The target is a bacterial DUF2283 domain-containing protein: MEAIEYDYIEEADILEIFFERGEATGAVPVAEHVTLRFRREDGRPLSLILENFTYLVQAIEPGPRSFPLTREEWPPELEDSIIKMLTTPPVNQFLKVLTYQESPQAGQAIPIVYVTNSRRFEDILAPAA

The starting minibinder is: GEPPYSLPPLLFLMSPEQAKEMFEELKEEAEEYKEEGIVESIEEDPDNPNILIVKYKNSDKVQRFDLSEGNIFLMQLYQ

The predicted pose of the binder on its target:
């Protein structure tokens, strides 16, 4: 993975995290507020778009904000590729995919994602010296 | 390990090695929150090394991460 670049649109509170240059030929909503842009031909992630960025990275009780994956929105033929991108670097350095259950006795578990609270975001949000 | 129960296929997206890496990252994240004064305690279950319990200062709930089935399950439990 090459150098990661950020583009933060402050007035809209939207952060785009770029992993690789190129034309996106695919994009899917990973979850509410989170879009993955990628190259369909080789399954390479190009960028993440995080809407309501300052809301997403807040640590609240208990822990970071998490959202169900919106996998019903994904083209079925791309599902395996998208999951691979979400669970490997560089994407998984910013998003964590977990399985959530309300209790050990709950009959259902759902996949969720959250944005990691990384110190690297401090430079994006802090004013220059 | 054993094949998963009748869980949906996506619940086991990660290999056991990937899940272990994720578990270590979750511990590191919780340690950062503890340094910031948000997390009160981080405990590993002495009887089950696949379980991490994180308690937040301002919550009656704990986060319980369970790696037992080759994935990480997040549960929020009352104390």
């Amino acid at each position: 993975m090459e150098a990661i670049e950020y583009d933060y649109i402050e007035e809209a509170d939207i952060l785009e995290i770029f992993f690789e240059r190129g034309e996106a030929t695919g994009a899917v909503p990973v979850a509410e507020h989170v879009t993955l842009r990628f190259r369909r031909e080789d399954g390479r992630p190009l960028s993440l778009i995080l809407e309501n960025f300052t809301y997403l990275v807040q640590a609240i009780e208990p822990g970071p904000r998490s959202f169900p994956l919106t996998r019903e929105e994904w083209p079925p033929e791309l599902e395996d590729s998208i999951i691979k991108m979400l669970t490997t670097p560089p994407v998984n350095q910013f998003l964590k995919v977990l399985t959530y259950q309300e209790s050990p006795q709950a009959g259902q578990a759902i996949p969720i994602v959250y944005v990691t609270n990384s110190r690297r975001f401090e430079d994006i949000l802090a004013p220059a010296a | 390990g054993e094949p998963p129960y009748s869980l949906p296929p996506l619940l086991f997206l990660m290999s056991p090695e990937q899940a272990k890496e994720m578990f270590e990252e979750l511990k590191e994240e919780a340690e950062e929150y503890k340094e910031e004064g948000i997390v009160e305690s981080i405990e590993e279950d002495p009887d089950n090394p696949n379980i991490l319990i994180v308690k937040y200062k301002n919550s009656d709930k704990v986060q319980r991460f369970d790696l037992s089935e080759g994935n990480i399950f997040l549960m929020q439990l009352y104390q």

All structures and outcomes here are computed predictions, not laboratory measurements.

Would Leu26Tyr, Tyr56Glu and Ile72Tyr compromise the predicted hold of the starting binder, our first parent? Yes, probably severely. In the parent, Leu26 rests on target Tyr114, Tyr56 on target Pro62 and Gly63, and Ile72 on target Leu98. The new design yields no reliable pose, so crowding or lost aromatic packing is only a guess.

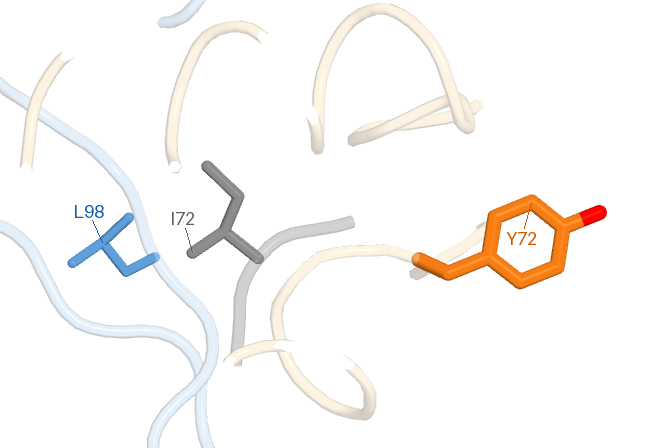
Ile72Tyr overlaid on the parent's pose near target Leu98, with the old side chain gray, the new orange and target residues blue. Here and below, any dashes link polar atoms that lie close in one sampled model; the description keeps to bonds found in a majority of the models.

Is a design with Met22Trp and Ile72Tyr expected to bind less well than the parent? Yes, its predicted binding is far weaker, with no dependable pose. Both replacements put large rings where the parent already meets the target, at target Lys96 and Leu98 respectively, and there may be too little room.

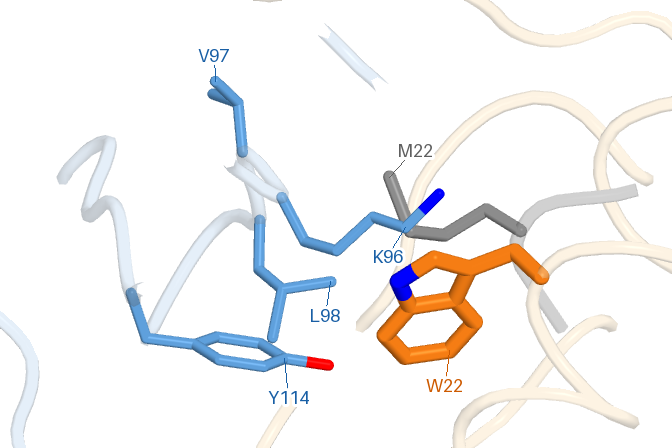
Met22Trp near target Lys96, Val97, Leu98 and Tyr114.

Would Gln18Lys and Leu77Pro be worth keeping? No, predicted binding declines sharply. The parent's Gln18 only grazes target Thr87 and Thr88, while Leu77, in its fourth strand, lies against target Pro104. Proline may distort that strand, though there is no trustworthy pose to check.

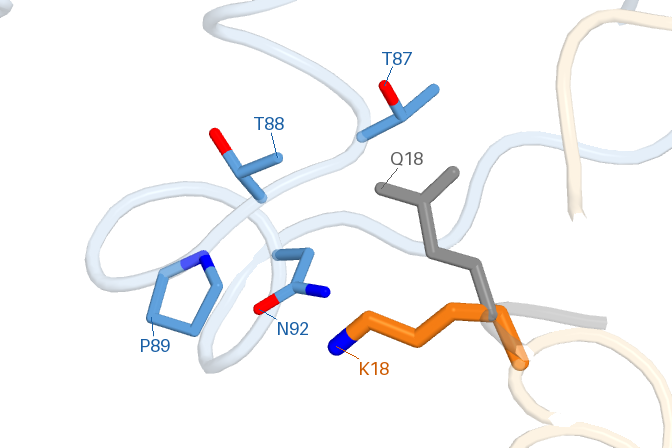
Gln18Lys near target Thr87, Thr88 and Asn92.

Is a design with Ile72Val and Phe73Tyr expected to keep, gain or lose binding? It likely gains a great deal, and becomes the parent. Val72 gives up packing against target Leu98 but keeps the backbone hydrogen bond to target Thr99. Tyr73 still covers that threonine and now reaches target Gln101, a polar neighbour that may suit its hydroxyl. Binder Asn71 also gains a hydrogen bond to target Thr99, and binder Met22 meets target Val97.

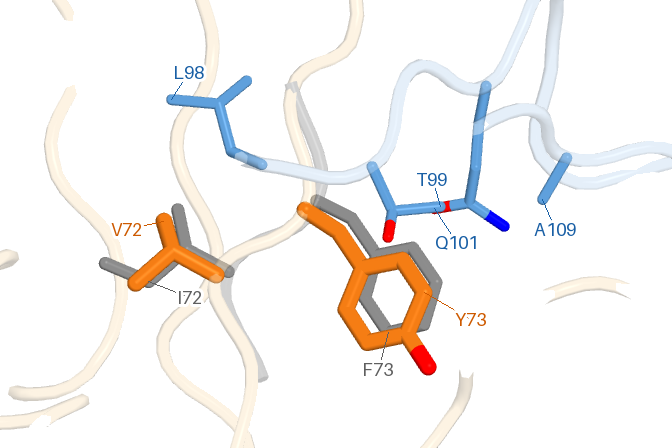
Phe73Tyr and Ile72Val near target Leu98, Thr99 and Gln101.

Where does a design with Glu35Asp, Glu36Gln and Tyr73Arg stand? About level in predicted binding, so the parent stays. Binder positions 35 and 36 lose a light touch and a salt bridge with target Arg119, while Arg73 keeps target Gln101 but leaves Thr99. The salt bridge seems dispensable here, unless another change compensates.

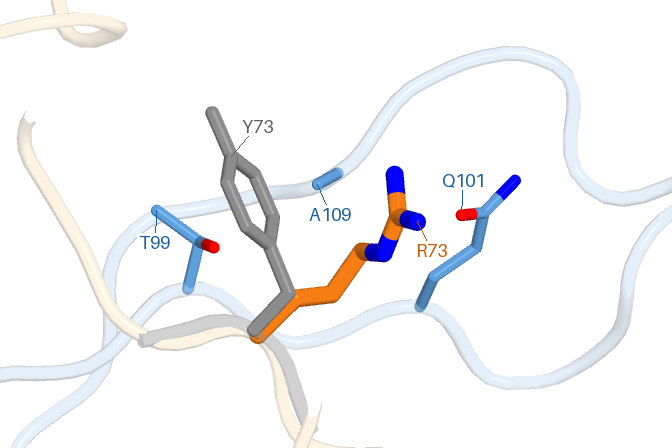
Tyr73Arg near target Thr99 and Gln101.

Is a design with Glu2Leu and Leu10Pro better, worse or the same? Better, by prediction, and it becomes the parent. Binder position 2 has no lasting contact either way. Leu10 lies against target Arg71, Ile83 and Pro111, whereas Pro10 merely brushes target Thr99. However, binder Tyr5 now meets target Pro104, and binder Pro8 meets target Gln101 and Gly107, so proline may reshape the loop usefully.

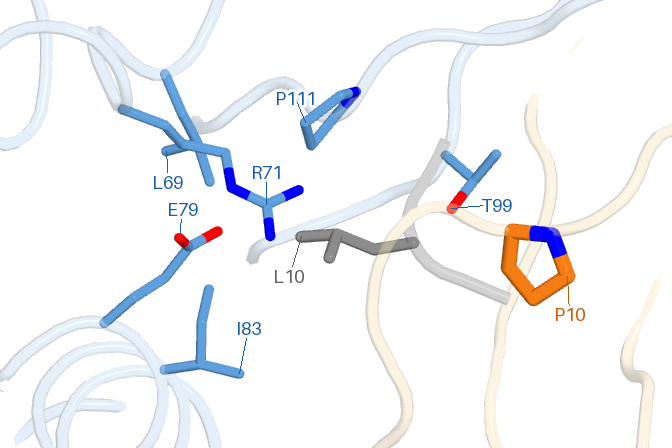
Leu10Pro near target Arg71, Ile83, Thr99 and Pro111.

Would Pro8Ile and Phe12Tyr compromise the binder's modelled hold? Yes, they likely would. Pro8 contacts target Gln101, Gly107 and Gln108, but Ile8 only skims target Ala109. Phe12 nestles among target Ile83, Val97, Leu98 and Pro111, while Tyr12 finds no stable contact, perhaps because this greasy patch offers its hydroxyl no partner.

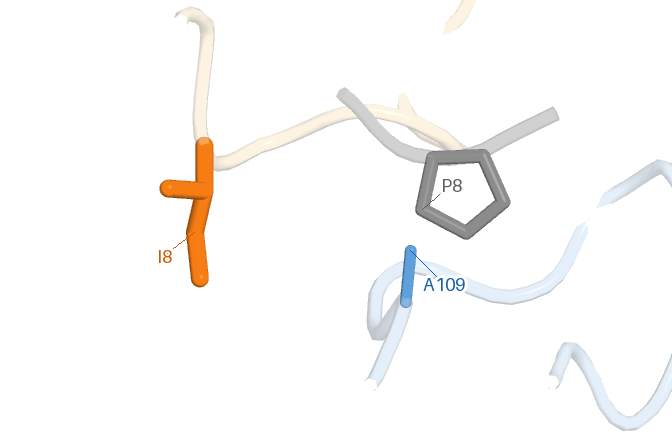
Pro8Ile near target Ala109, with the parent overlaid on the new pose.

Are Val72Ile and Gln76His predicted to weaken binding? No, comparable binding is expected, and the parent stays. Either residue at binder position 72 touches target Leu98 and bonds to the backbone of target Thr99. His76 keeps the glutamine's contact with target Pro62 and adds target Tyr100, without evident benefit.

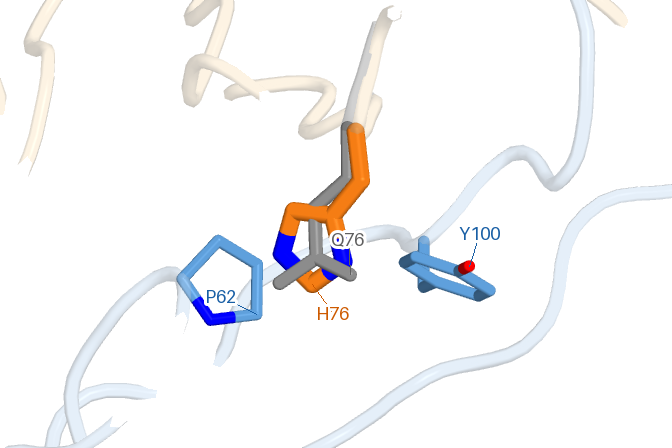
Gln76His near target Pro62 and Tyr100.

If Glu35Pro and Met75Ile were adopted, would they be worth keeping? No, computed binding falls steeply and the pose is uncertain. Binder Glu35 has no regular target contact, but proline could break its helix. Branched isoleucine might also fit poorly where Met75 lies along target Gln101 and Pro104.

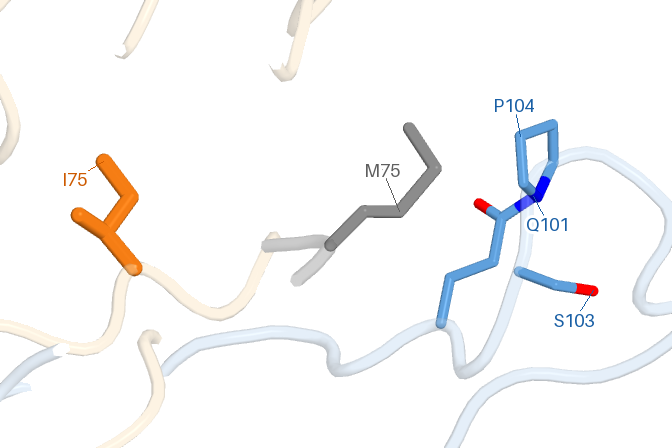
Met75Ile overlaid on the parent's pose near target Gln101 and Pro104.

Are Phe12Ala and Tyr56Phe expected to keep, gain or lose binding? They likely lose it. Ala12 retains none of Phe12's hydrophobic contacts, and binder Tyr5 and Pro8 shed contacts too, suggesting that the ring anchors the loop. Phe56 keeps target Pro62 and Gly63 but loses Glu61, which may also cost something.

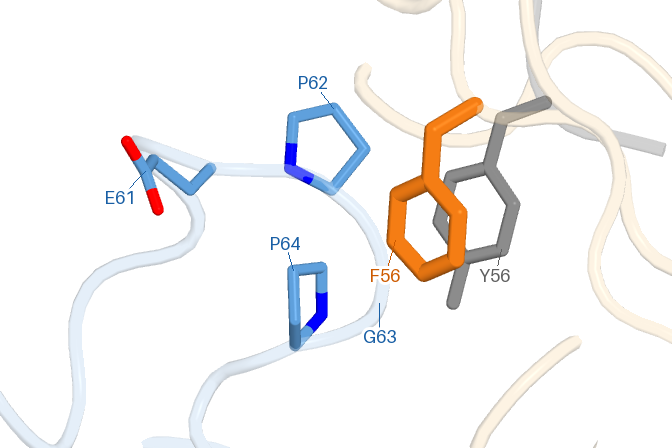
Tyr56Phe near target Glu61, Pro62 and Gly63.

Where do Leu11Ile and Phe65Lys leave the binder relative to the parent? Far behind in the prediction, with no credible pose. The parent's Leu11 touches target Pro111 and makes a backbone hydrogen bond to target Arg71, while Phe65 grazes target Leu98. Altered branching could disturb the loop, or a charge in place of the ring could unsettle the fold.

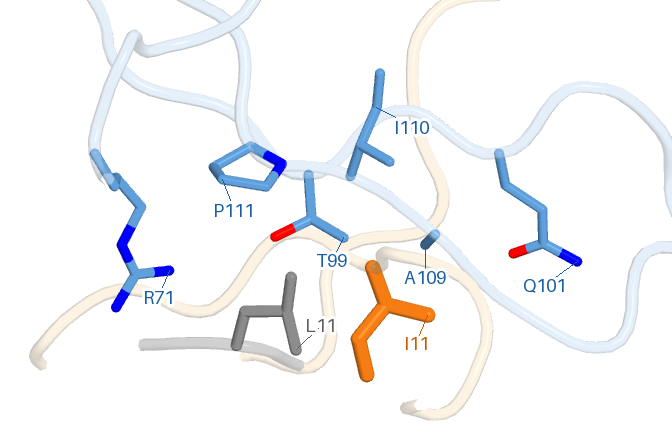
Leu11Ile overlaid on the parent's pose near target Arg71 and Pro111.

Is predicted binding better, worse or the same with Pro10Thr, Tyr73Ser and Leu74Tyr? Much worse, as modelled. Tyr74 keeps the leucine's backbone bonds and its packing against target Leu98 and Tyr100, even adding target Ile112. But Ser73 scarcely reaches target Thr99, Thr10 loses proline's faint touch there, and binder Tyr5 and Pro8 lose contacts. Those losses may outweigh the extra packing.

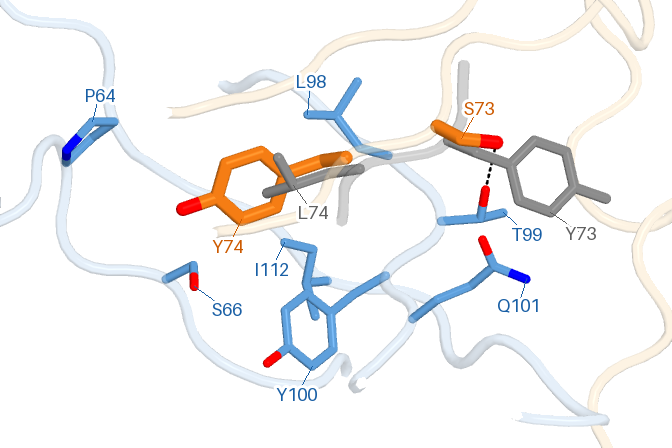
Leu74Tyr and Tyr73Ser near target Leu98, Thr99, Tyr100 and Ile112.

Would Phe12Tyr and Glu25Pro loosen the binder's predicted hold? Yes, probably greatly, and no reliable pose emerges. Proline removes the charge that Glu25 pairs with target Lys96 and may kink the binder's helix. Tyrosine again adds a hydroxyl to a ring that faces hydrophobic target residues in the parent.

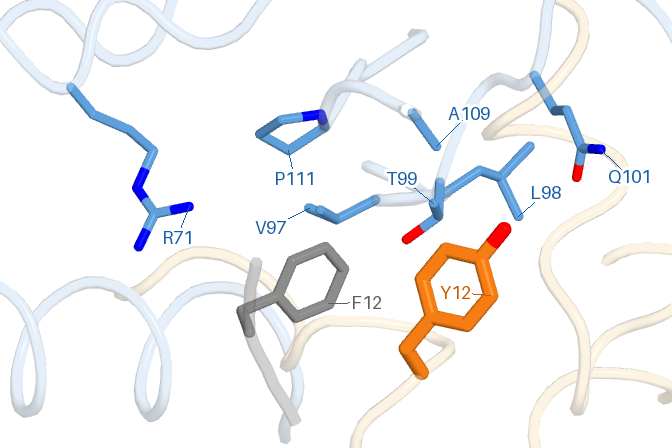
Phe12Tyr overlaid on the parent's pose near target Val97, Leu98 and Pro111.

Would a design with Pro8Ile, Gln18Leu and Ile38Leu be expected to bind less well? No, it is predicted to bind better, and becomes the parent. Ile8 keeps proline's partners, adds target Ala106 and Ala109, and forms a backbone hydrogen bond to target Gln101. Leu18, like the glutamine, only brushes the target, and Leu38 newly grazes target Ala59. Pro8Ile fares poorly alongside Phe12Tyr, so its snug fit here may depend on Phe12, though no design isolates it.

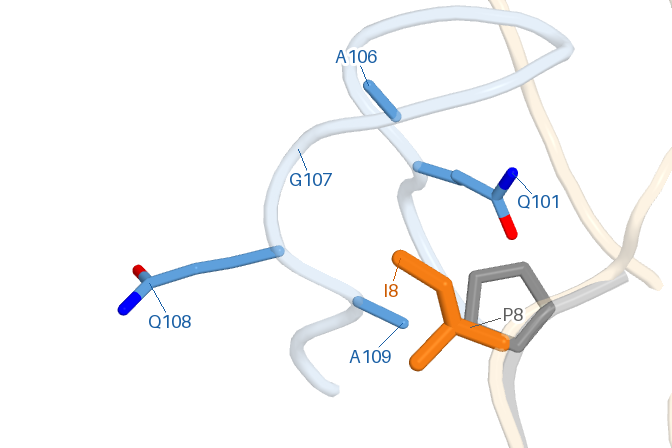
Pro8Ile near target Gln101 and Ala106 through Ala109.

Would Leu11Ile, Phe12Tyr and Gln76Leu be worth adopting? No, predicted binding drops sharply. Binder positions 11 and 12 both lose target Pro111, and Tyr12 also leaves target Val97, keeping only Ile83. Leu76 trades target Pro62 for Tyr100. Binder Ser6 and Ile8 lose their backbone bonds to target Gln101, suggesting that the loop slips.

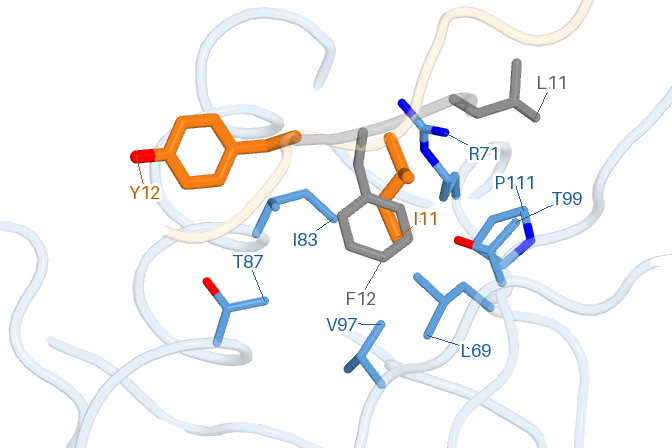
Phe12Tyr and Leu11Ile near target Ile83, Val97 and Pro111.

Should Leu11Asp and Phe65Arg keep, gain or lose predicted binding? They likely lose much of it. In the parent, Leu11 sits against target Pro111 and Phe65 against target Leu98. Charges are plausibly unwelcome at both nonpolar contacts, though the new pose is too uncertain to confirm this.

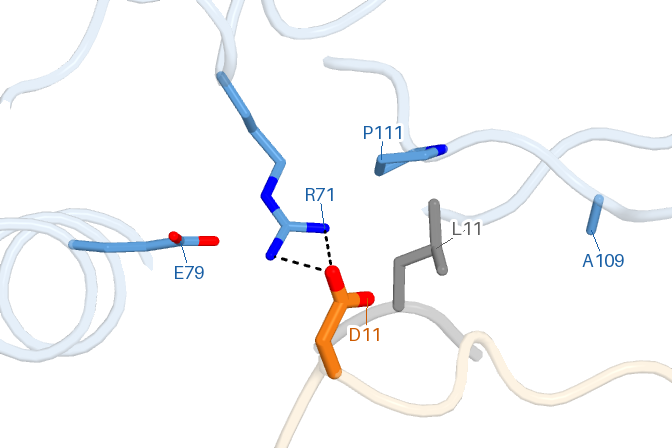
Leu11Asp near target Arg71, Glu79 and Pro111.

Where does a design with Leu18Thr and Glu35Trp stand? Far behind the parent in computed binding, without a dependable pose. Leu18 only skims target Thr87, Thr88 and Asn92, and Glu35 hardly reaches target Arg119. Such slight contacts do not explain the loss.

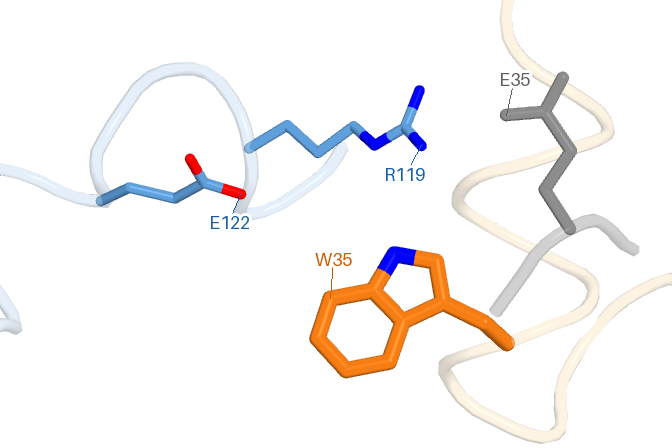
Glu35Trp overlaid on the parent's pose near target Arg119 and Glu122.

Are Glu35Met, Glu36Ser and Lys61Glu better, worse or the same for modelled binding? Far worse, by prediction, and the pose is unresolved. The binder loses two acids near target Arg119, including the salt-bridging Glu36. Its Lys61, which rests on target Pro62, becomes an acid that target Glu61 might repel. Since an earlier design tolerates losing the bridge, that loss alone seems an insufficient explanation.

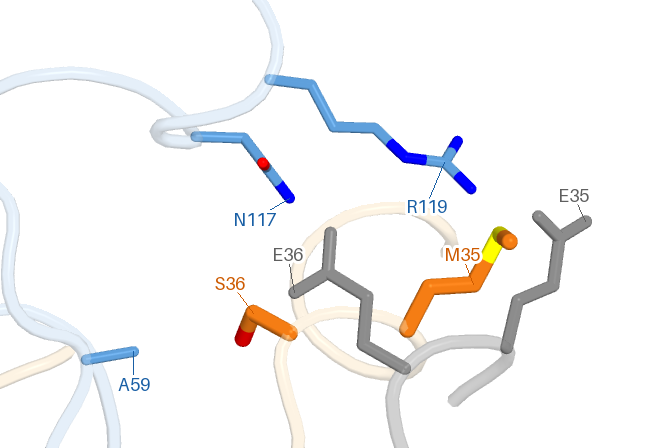
Glu36Ser and Glu35Met overlaid on the parent's pose near target Ala59, Asn117 and Arg119.

Would Lys61Tyr, Gln63Thr and Tyr73Phe compromise the predicted hold? Yes, probably badly. Binder position 61 shifts from target Pro62 to a hydrogen bond with target Glu61, while the shorter Thr63 loses glutamine's packing and hydrogen bond to target Pro62. Phe73 still covers target Thr99, but binder Ser6 and Ile8 lose their bonds to target Gln101. Either region could account for the decline.

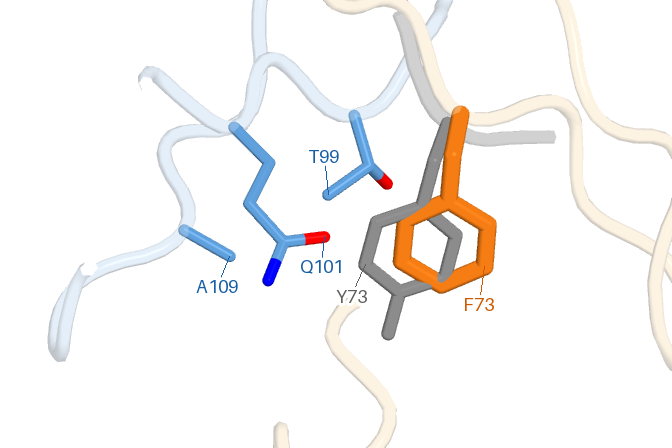
Tyr73Phe near target Thr99, Gln101 and Ala109.

The best design, predicted to bind far better than the start, carries Glu2Leu, Pro8Ile, Leu10Pro, Gln18Leu, Ile38Leu, Ile72Val and Phe73Tyr: GLPPYSLIPPLFLMSPELAKEMFEELKEEAEEYKEEGLVESIEEDPDNPNILIVKYKNSDKVQRFDLSEGNVYLMQLYQ

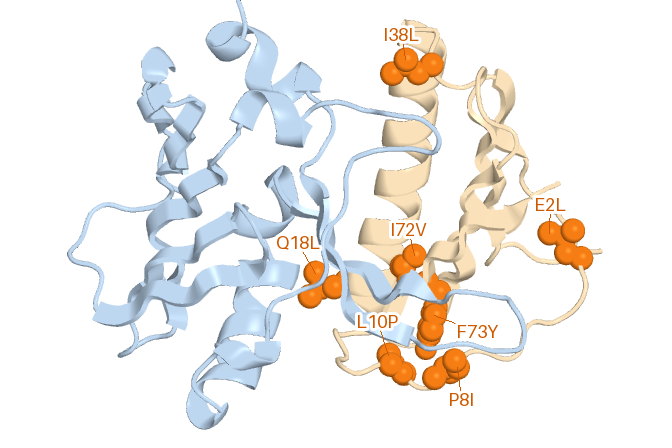
The final complex, with the target pale blue, the binder pale orange and side chains that differ from the start as orange spheres.

What, then, does this target want? The predictions favor a binder strand whose positions 72 and 74 pair with the backbone of target Thr99 and Gln101, with valine or isoleucine at 72, tyrosine or perhaps arginine at 73, and leucine at 74. They favor a binder loop with Ile8 beside target Gln101, proline at 10, and nonpolar Leu11 and Phe12 against target Pro111. Around this core, the best design sets Met22 and Phe65 on target Leu98, acidic Glu25 by target Lys96, and Tyr56 and Gln63 at target Pro62.

The predictions disfavor tyrosine or alanine at binder position 12, tyrosine at 72, charges at 11 or 65, and prolines in the binder's first helix or pairing strand. Because every design combines replacements, each preference remains an inference.